# Nanobody design against an Rv0428c-like SH3 domain-containing protein

The target was the histone acetyltransferase Rv0428c-like SH3 domain-containing protein from Nocardiaceae.

Target sequence, possibly a single domain: MTSREPGPPVIGGRVVVRYRLPPGGSHPLTDVIGTLEQLEPTVVIRTADDRVVEIERADIVRLKALGPKPVRRSDGRVR

Starting nanobody, numbered sequentially along the chain: QVQLVESGGGLVQPGRSLRLSCAASGYTIEYYLAAWYRQAPGKQRELVASITAVGNANYADSVKGRFTISRDNGKNTVYLQMNSLKPEDTAVYYCNVGEDEYWGQGTQVTVSS

A model of the two together, with the target as the first chain:
């Protein structure tokens, strides 16, 4: 059913990245979910709303592969 | 499937050193922030040290200059070298990766005067 760790992240796969915003004086953490487009020299994520987020590897808290996005029913239950 | 295993704790005299290890299995921690926390009886868990995926380390003021965090991504392992141990370092030490729900079981460090 669901796996806590579906394997290592791969280019083109869906991922969640938790990262610190530079510079680190304020230490806010944030998450981004999207398609992994690059791992080096920086991590690049393409979000569902077609934004591109570039993250320095030094700022990554975690980068975790996700399974495919579940197919929503036609009523698109959003909260 | 994901597991963190701490080792290296023990009972030592003040002024001595210990080296803690945290071996990860079930995933590769290469892109994860890793950290050591500790919790003494009756106290809240506190961050001791963290190390980014690229090796940049940060330390709590109470341990700066005495403790060194490091990582070996090839061995999927994080270390904490603890020098000049003091009785106030007595605690259960926990490894955490990615600031996630994945915690080690903890290893007891006791520094008795």
């Amino acid at each position: 059913m669901t796996s806590r760790e579906p394997g290592p992240p791969v280019i083109g796969g869906r991922v969640v990245v938790r990262y610190r915003l530079p510079p680190g004086g304020s230490h806010p953490l944030t998450d981004v979910i999207g398609t992994l487009e690059q791992l080096e020299p920086t991590v690049v994520i393409r979000t569902a709303d077609d934004r591109v987020v570039e993250i320095e590897r030094a700022d990554i808290v975690r980068l975790k592969a996700l399974g495919p996005k579940p197919v929503r029913r036609s009523d698109g239950r959003v909260r | 499937q994901v597991q963190l295993v701490e080792s290296g704790g023990g009972l030592v005299q003040p002024g001595r050193s210990l080296r803690l290890s945290c071996a990860a299995s079930g995933y590769t921690i290469e892109y994860y922030l890793a950290a050591w926390y500790r919790q003494a009886p009756g106290k809240q868990r506190e961050l001791v040290a963290s190390i980014t995926a690229v090796g940049n380390a940060n330390y709590a003021d109470s341990v700066k200059g005495r403790f060194t965090i490091s990582r070996d991504n090839g061995k999927n392992t994080v270390y904490l070298q603890m020098n000049s141990l003091k009785p106030e370092d007595t605690a259960v030490y926990y490894c955490n990766v990615g600031e996630d729900e994945y915690w080690g079981q903890g290893t007891q460090v006791t520094v008795s005067s």

The structures and binding effects reported here came from predictions, not measurements.

## 1. Gly26→Gln, Leu33→Glu and Ala53→Leu

The predicted effect of Gly26→Gln, Leu33→Glu and Ala53→Leu on binding, judged against the starting nanobody, was an improvement. In CDR1, Glu33 kept leucine's packing and backbone hydrogen bond with target Val61 and added a salt bridge to target Arg20, while Gln26 made no consistent contact. In CDR2, Ala53 had only grazed target Arg57, whereas the larger Leu53 lay against target Ile60.

Elsewhere, binder Tyr31 gained a backbone hydrogen bond with target Leu63, and binder Glu99 lost its packing against target Val61. The charge pair and added hydrophobic contact were plausible causes, though this step isolated neither. All three substitutions entered the running best.

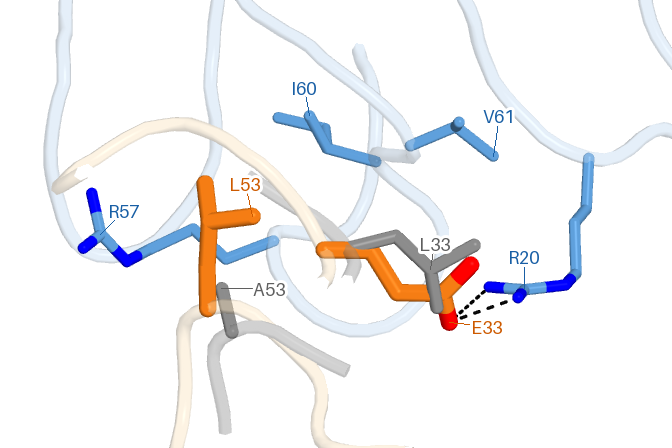
Leu33→Glu and Ala53→Leu with target Arg20, Arg57, Ile60 and Val61, showing old side chains in gray, new ones in orange and target residues in blue. Dashes in these pictures mark polar contacts in a single prediction; only those that persist from model to model count as bonds in the text.

## 2. Tyr32→His

For Tyr32→His, predicted binding was much lower. Tyr32 in CDR1 had rested against Arg62 on a target strand, and with histidine the binder could not be placed reliably. The larger tyrosine ring may have offered arginine a better surface, and it was kept.

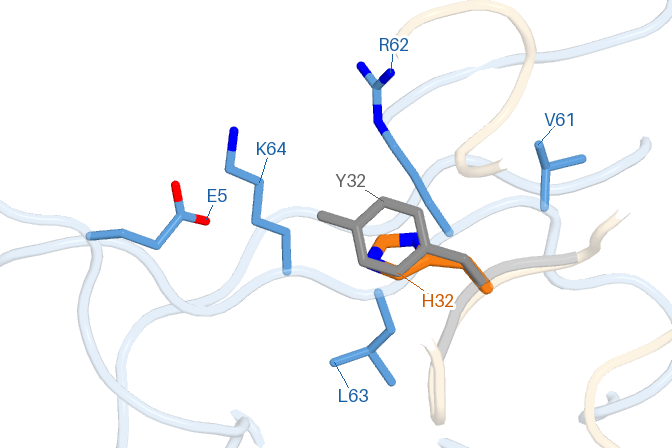
Tyr32→His laid onto the earlier pose, with target Glu5, Arg62 and Leu63.

## 3. Leu53→Ala

The Leu53→Ala variant was predicted to bind far less tightly than the running best. This reversal removed the side chain that had reached target Ile60, and no dependable binding arrangement emerged. Leu53 stayed, its hydrophobic contact apparently important in this design.

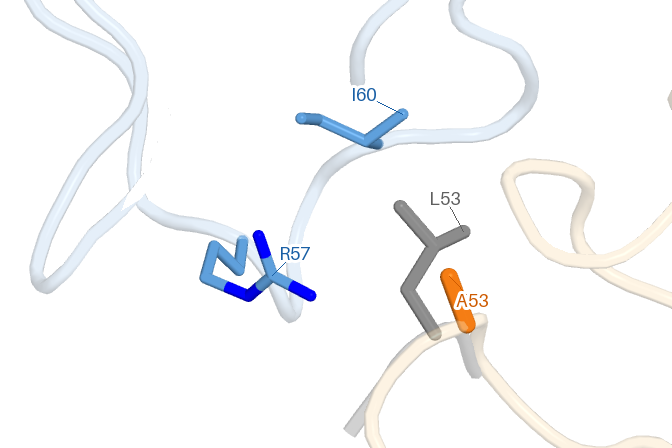
Leu53→Ala laid onto the earlier pose, with target Arg57 and Ile60.

## 4. Thr52→Tyr

With Thr52→Tyr, the modelled binding was much looser than that of the running best. Thr52 in CDR2 had just brushed Ala58 in a target helix, and the variant's position on the target was uncertain. An aromatic ring may have been too bulky here, and the substitution was dropped.

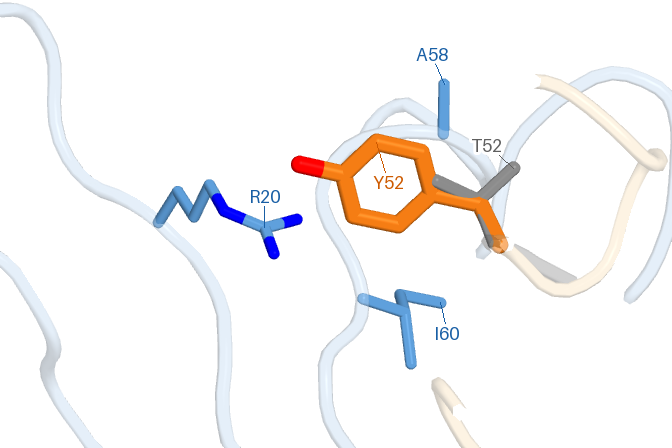
Thr52→Tyr laid onto the earlier pose, with target Arg20, Ala58 and Ile60.

## 5. Tyr31→Ser, Tyr32→Met and Asn56→Lys

Introduced together, Tyr31→Ser, Tyr32→Met and Asn56→Lys gave a severely compromised predicted affinity. Binder Tyr31 had nestled against target Pro9, Leu39 and Leu63, and Tyr32 against target Arg62, while binder Asn56 had only skimmed target Ala58. The variant yielded no reliable complex and was discarded. Losing both CDR1 rings was a likely cause, but the individual effects could not be separated.

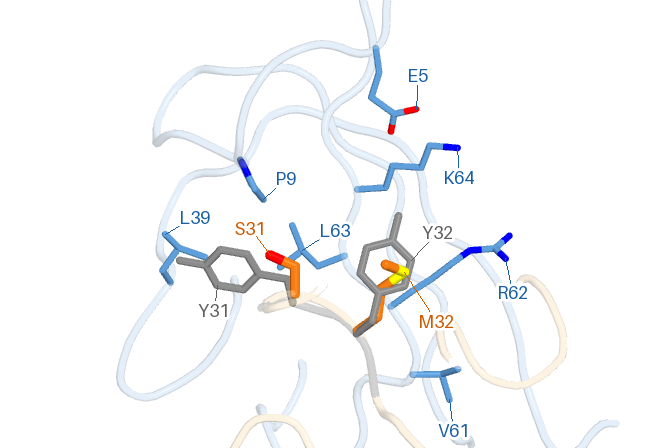
Tyr31→Ser and Tyr32→Met laid onto the earlier pose, with target Pro9, Leu39, Arg62 and Leu63.

## 6. Leu53→Tyr

Relative to the running best, Leu53→Tyr greatly weakened the predicted association. Leucine had met target Ile60, whereas tyrosine left the binder without a trustworthy placement. Together with the alanine result, this suggested that the site suited a medium-sized aliphatic side chain. Leu53 remained.

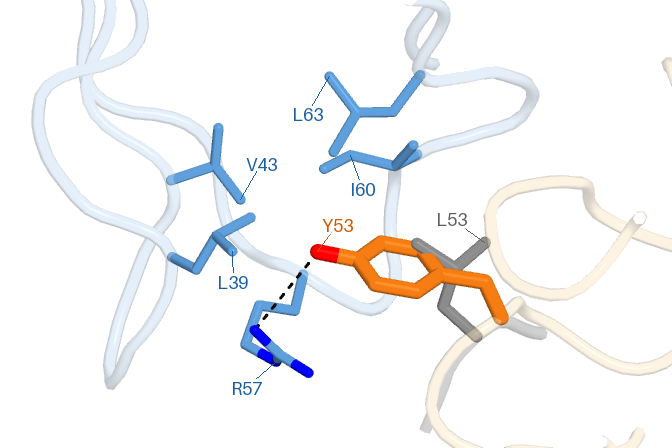
Leu53→Tyr with target Leu39, Val43, Arg57, Ile60 and Leu63.

## 7. Tyr32→Gln, Leu53→Phe and Gly98→Glu

The computed effect of Tyr32→Gln, Leu53→Phe and Gly98→Glu on binding was a large reduction. The first two replaced the side chains that met target Arg62 and Ile60. The third put a charge in CDR3, where glycine had lightly touched target Val61 and Arg62. The resulting complex was too uncertain to interpret, and none of the three was kept or could be blamed alone.

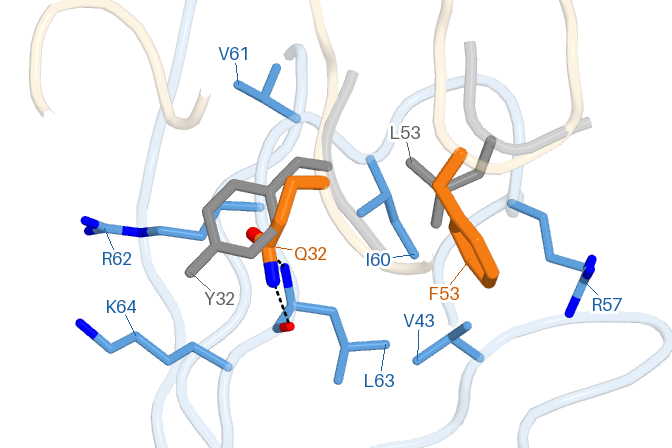
Tyr32→Gln and Leu53→Phe with target Arg57, Ile60 and Arg62.

## 8. Thr52→Lys

For Thr52→Lys, predicted binding was about steady. In place of threonine's faint contact with target Ala58, lysine brought a positive charge near target Arg20, and the binder shifted. Binder Gly98 and Glu99 gained backbone hydrogen bonds to target Arg18, Glu99 settled against target Leu29, and binder Tyr31 lost its packing with target Leu39. The gains may have offset that loss and the repulsion. The running best kept Thr52.

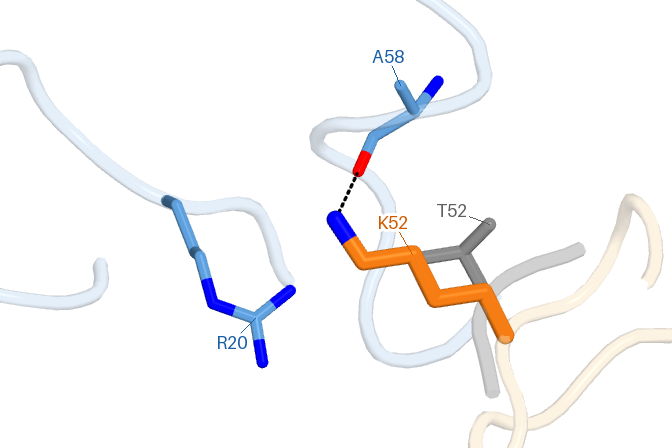
Thr52→Lys with target Arg20 and Ala58.

## 9. Tyr31→Arg

The Tyr31→Arg variant was expected to bind far less tightly than the running best. Tyrosine had covered the nonpolar patch of target Pro9, Leu39 and Leu63, and arginine gave no credible binding geometry. A flexible, charged side chain was probably a poor match for that patch, and Tyr31 was retained.

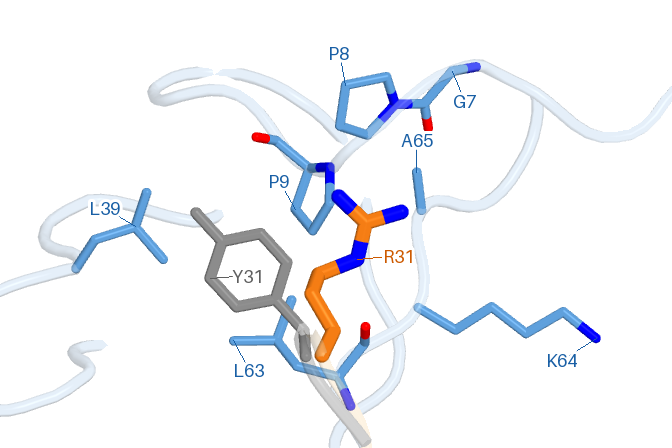
Tyr31→Arg laid onto the earlier pose, with target Pro9, Leu39 and Leu63.

## 10. Glu99→Leu

With Glu99→Leu, the modelled binding was tighter than that of the running best. Glu99 in CDR3 had made only glancing contact with target Arg18, Leu29 and Val61, whereas leucine packed against Val61. A nonpolar side chain probably suited this valine better than a carboxylate, which is costly to remove from water. The substitution was carried forward.

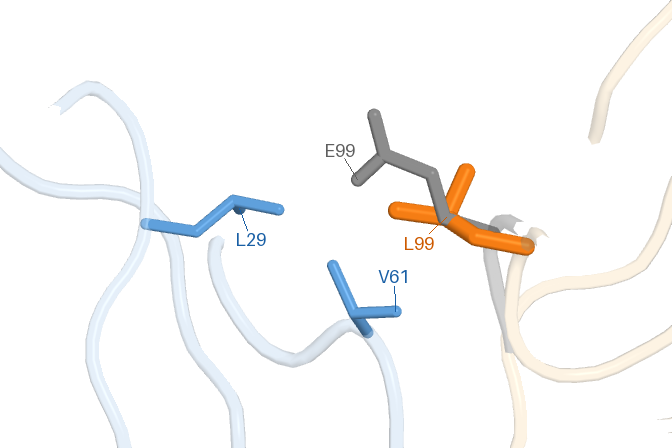
Glu99→Leu with target Leu29 and Val61.

## 11. Thr52→Trp

Introduced into the binder, Thr52→Trp gave a sharply reduced predicted affinity. Threonine had sat lightly beside target Ala58, and tryptophan, like tyrosine, left the complex poorly defined. This supported the inference that large, rigid rings did not fit here. Thr52 stayed.

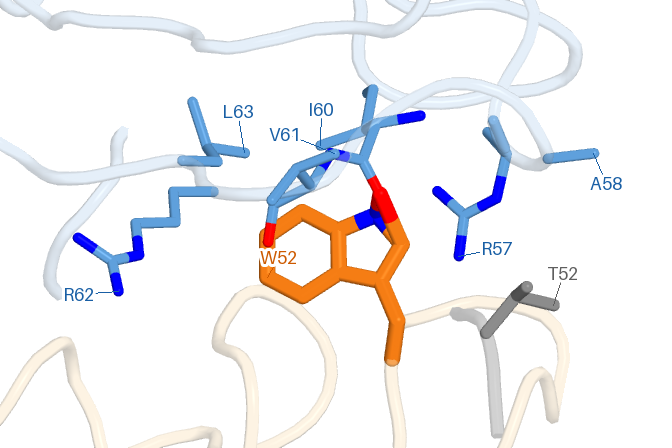
Thr52→Trp with target Arg57, Ala58 and Ile60.

## 12. Tyr27→Val

Relative to the running best, Tyr27→Val strengthened the predicted association. At this CDR1 position, valine lay against target Glu5 just as tyrosine had, but binder Tyr32 gained a hydrogen bond to the same glutamate. The benefit may have been indirect, with the smaller side chain letting the target loop settle near Tyr32. Val27 joined the running best.

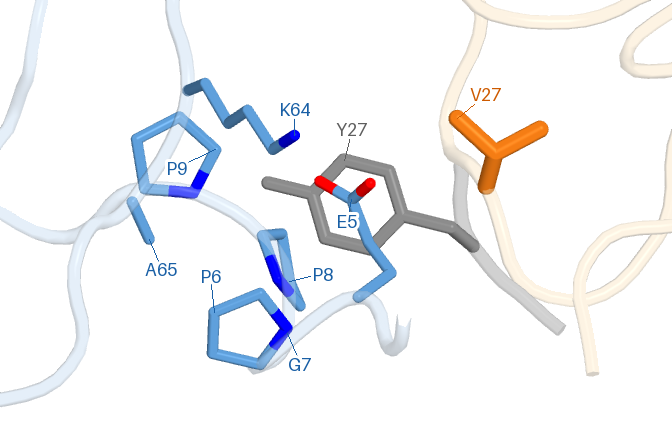
Tyr27→Val with the target stretch from Glu5 to Pro9.

## 13. Tyr32→Ile

The predicted effect of Tyr32→Ile on binding was a large reduction. Isoleucine still leaned on target Arg62 but, lacking a hydroxyl, lost the hydrogen bond to target Glu5. Hydrophobic contact alone therefore seemed insufficient. Histidine had fared badly before that bond appeared, so tyrosine's ring probably mattered too. Tyr32 was kept.

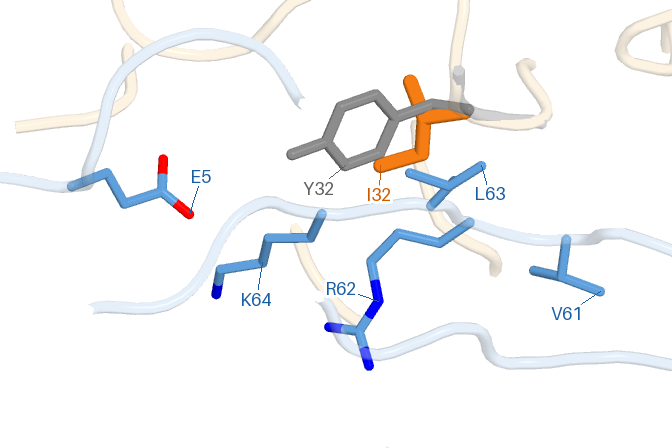
Tyr32→Ile with target Glu5 and Arg62.

## 14. Glu30→Arg

For Glu30→Arg, computed binding was essentially steady. Neither side chain made lasting contact with the target from this CDR1 position, which probably explained why a charge reversal was tolerated. It was not adopted.

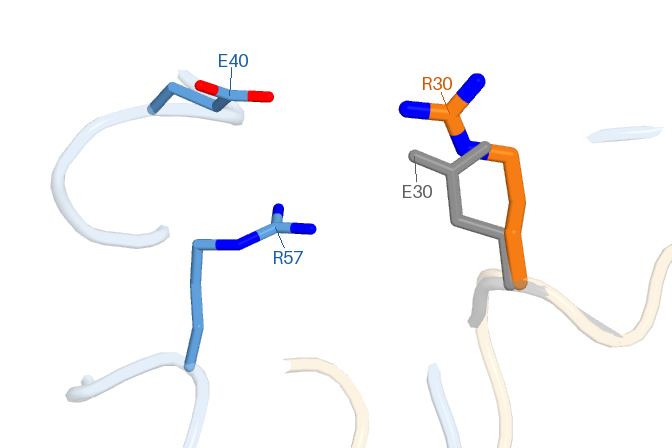
Glu30→Arg with target Glu40 and Arg57.

## 15. Glu30→Lys

The Glu30→Lys variant was predicted to bind about as tightly as the running best. Lysine, like glutamate, found no stable partner on the target, again suggesting that charge mattered little here. Glu30 remained.

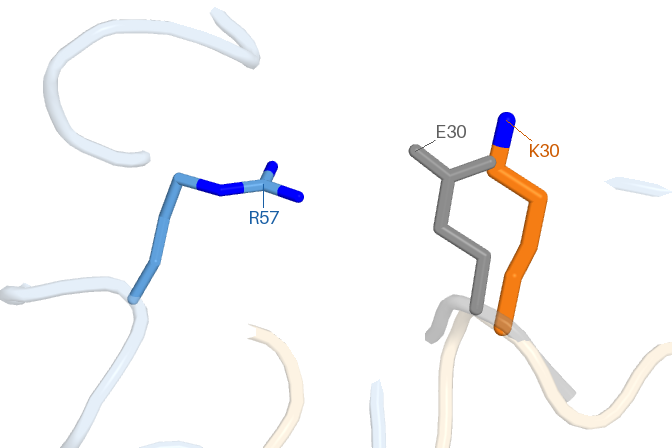
Glu30→Lys with target Arg57.

## 16. Thr52→Asn

With Thr52→Asn, the modelled binding was tighter than that of the running best. Where threonine had hardly reached target Ala58, asparagine formed a hydrogen bond to its backbone. The compact amide apparently supplied the necessary reach without aromatic bulk or lysine's charge. Asn52 was carried forward.

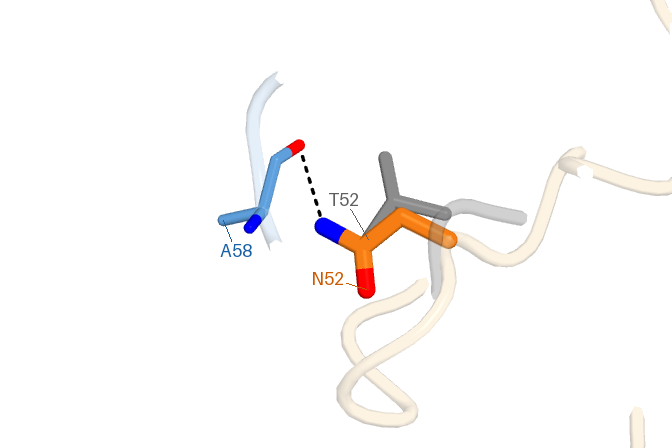
Thr52→Asn with target Ala58.

## 17. Thr28→Ala, Glu30→Arg and Asn56→Ser

Introduced together, Thr28→Ala, Glu30→Arg and Asn56→Ser left the predicted affinity roughly conserved. Binder position 28 lost a marginal contact with target Pro8, while binder positions 30 and 56 had no persistent contact before or after. All three appeared peripheral, and the running best was unchanged.

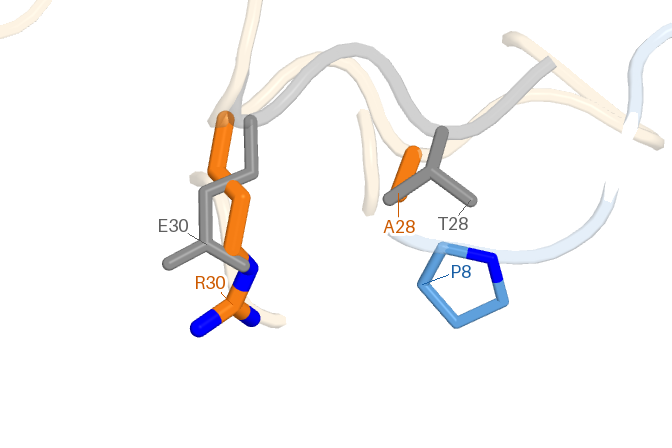
Thr28→Ala and Glu30→Arg with target Pro8.

## 18. Gln26→Gly, Thr28→Ala and Glu33→Asn

Relative to the running best, Gln26→Gly, Thr28→Ala and Glu33→Asn weakened the predicted association. Binder position 26 grazed target Glu5 either way, and position 28 again lost touch with target Pro8. Binder Asn33 preserved the packing and backbone hydrogen bond with target Val61 but lost the salt bridge to target Arg20. That lost charge pair was the likeliest cause, although it was not tested alone. None of the three was kept.

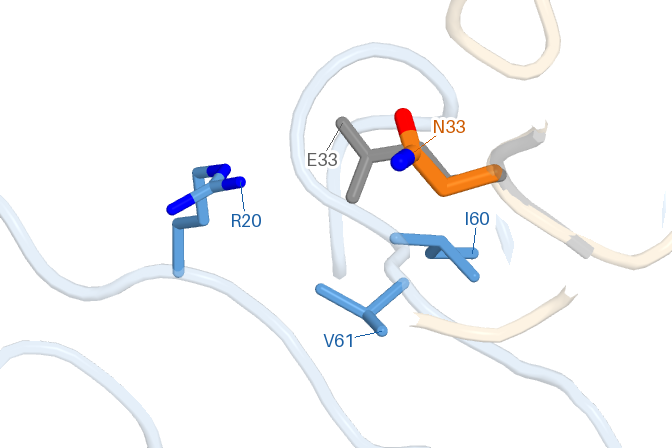
Glu33→Asn with target Arg20, Ile60 and Val61.

## 19. Asn58→Lys

The predicted effect of Asn58→Lys on binding was about neutral. This CDR2 position did not consistently engage the target with either residue, so the added charge presumably had little to act on. The binder kept Asn58.

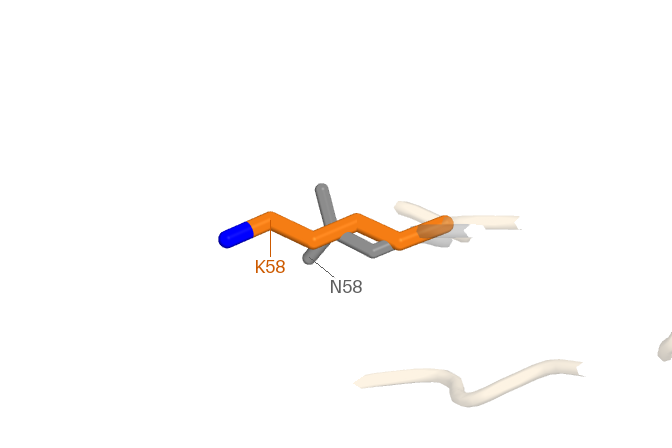
Asn58→Lys, with no target residue close enough to be drawn.

## The overall best design

The best design came from step 16 and carried Gly26→Gln, Tyr27→Val, Leu33→Glu, Thr52→Asn, Ala53→Leu and Glu99→Leu. Its predicted binding was far better than that of the starting nanobody, and its interface was modelled with moderate confidence.

Final sequence: QVQLVESGGGLVQPGRSLRLSCAASQVTIEYYEAAWYRQAPGKQRELVASINLVGNANYADSVKGRFTISRDNGKNTVYLQMNSLKPEDTAVYYCNVGLDEYWGQGTQVTVSS

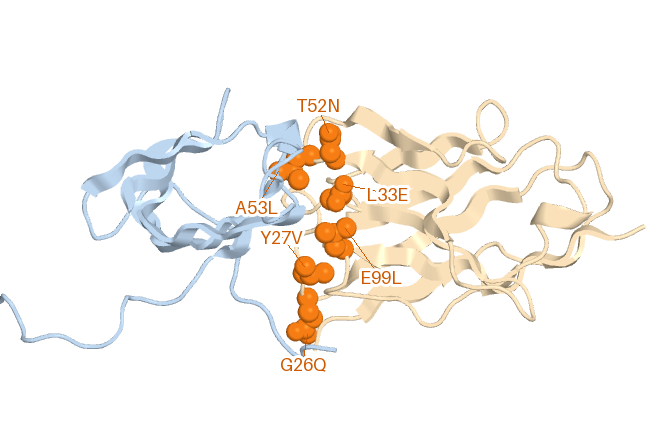
The whole final complex, with the target in pale blue, the binder in pale orange and side chains that differ from the start as orange spheres.

## What this target wants from a binder

The predictions favored a CDR1 that paired its backbone with the target strand at Val61 and Leu63. Within that loop, they favored Tyr31 against target Pro9 and Leu63, Tyr32 against target Arg62 and Glu5, and an acidic Glu33 opposite target Arg20. Valine was preferred to tyrosine at binder position 27.

In CDR2, they favored a compact hydrogen-bonding Asn52 for the backbone of target Ala58 and a medium-sized aliphatic Leu53 for target Ile60. In CDR3, nonpolar Leu99 suited target Leu29 and Val61.

Three other contacting residues were never varied, so their preferences remained unknown. Binder Val54 rested on target Arg57 and Ala58, and binder Tyr102 hydrogen-bonded to target Glu5. Binder Glu101 formed salt bridges with target Arg62 and Lys64, despite lying near the like charge of target Glu5.

The predictions disfavored replacing binder Tyr31 or Tyr32, placing large rings at 52, putting alanine or an aromatic residue at 53 and, less certainly, removing the charge at 33. The substitutions tried at binder positions 28, 30, 56 and 58 offered no evident gain.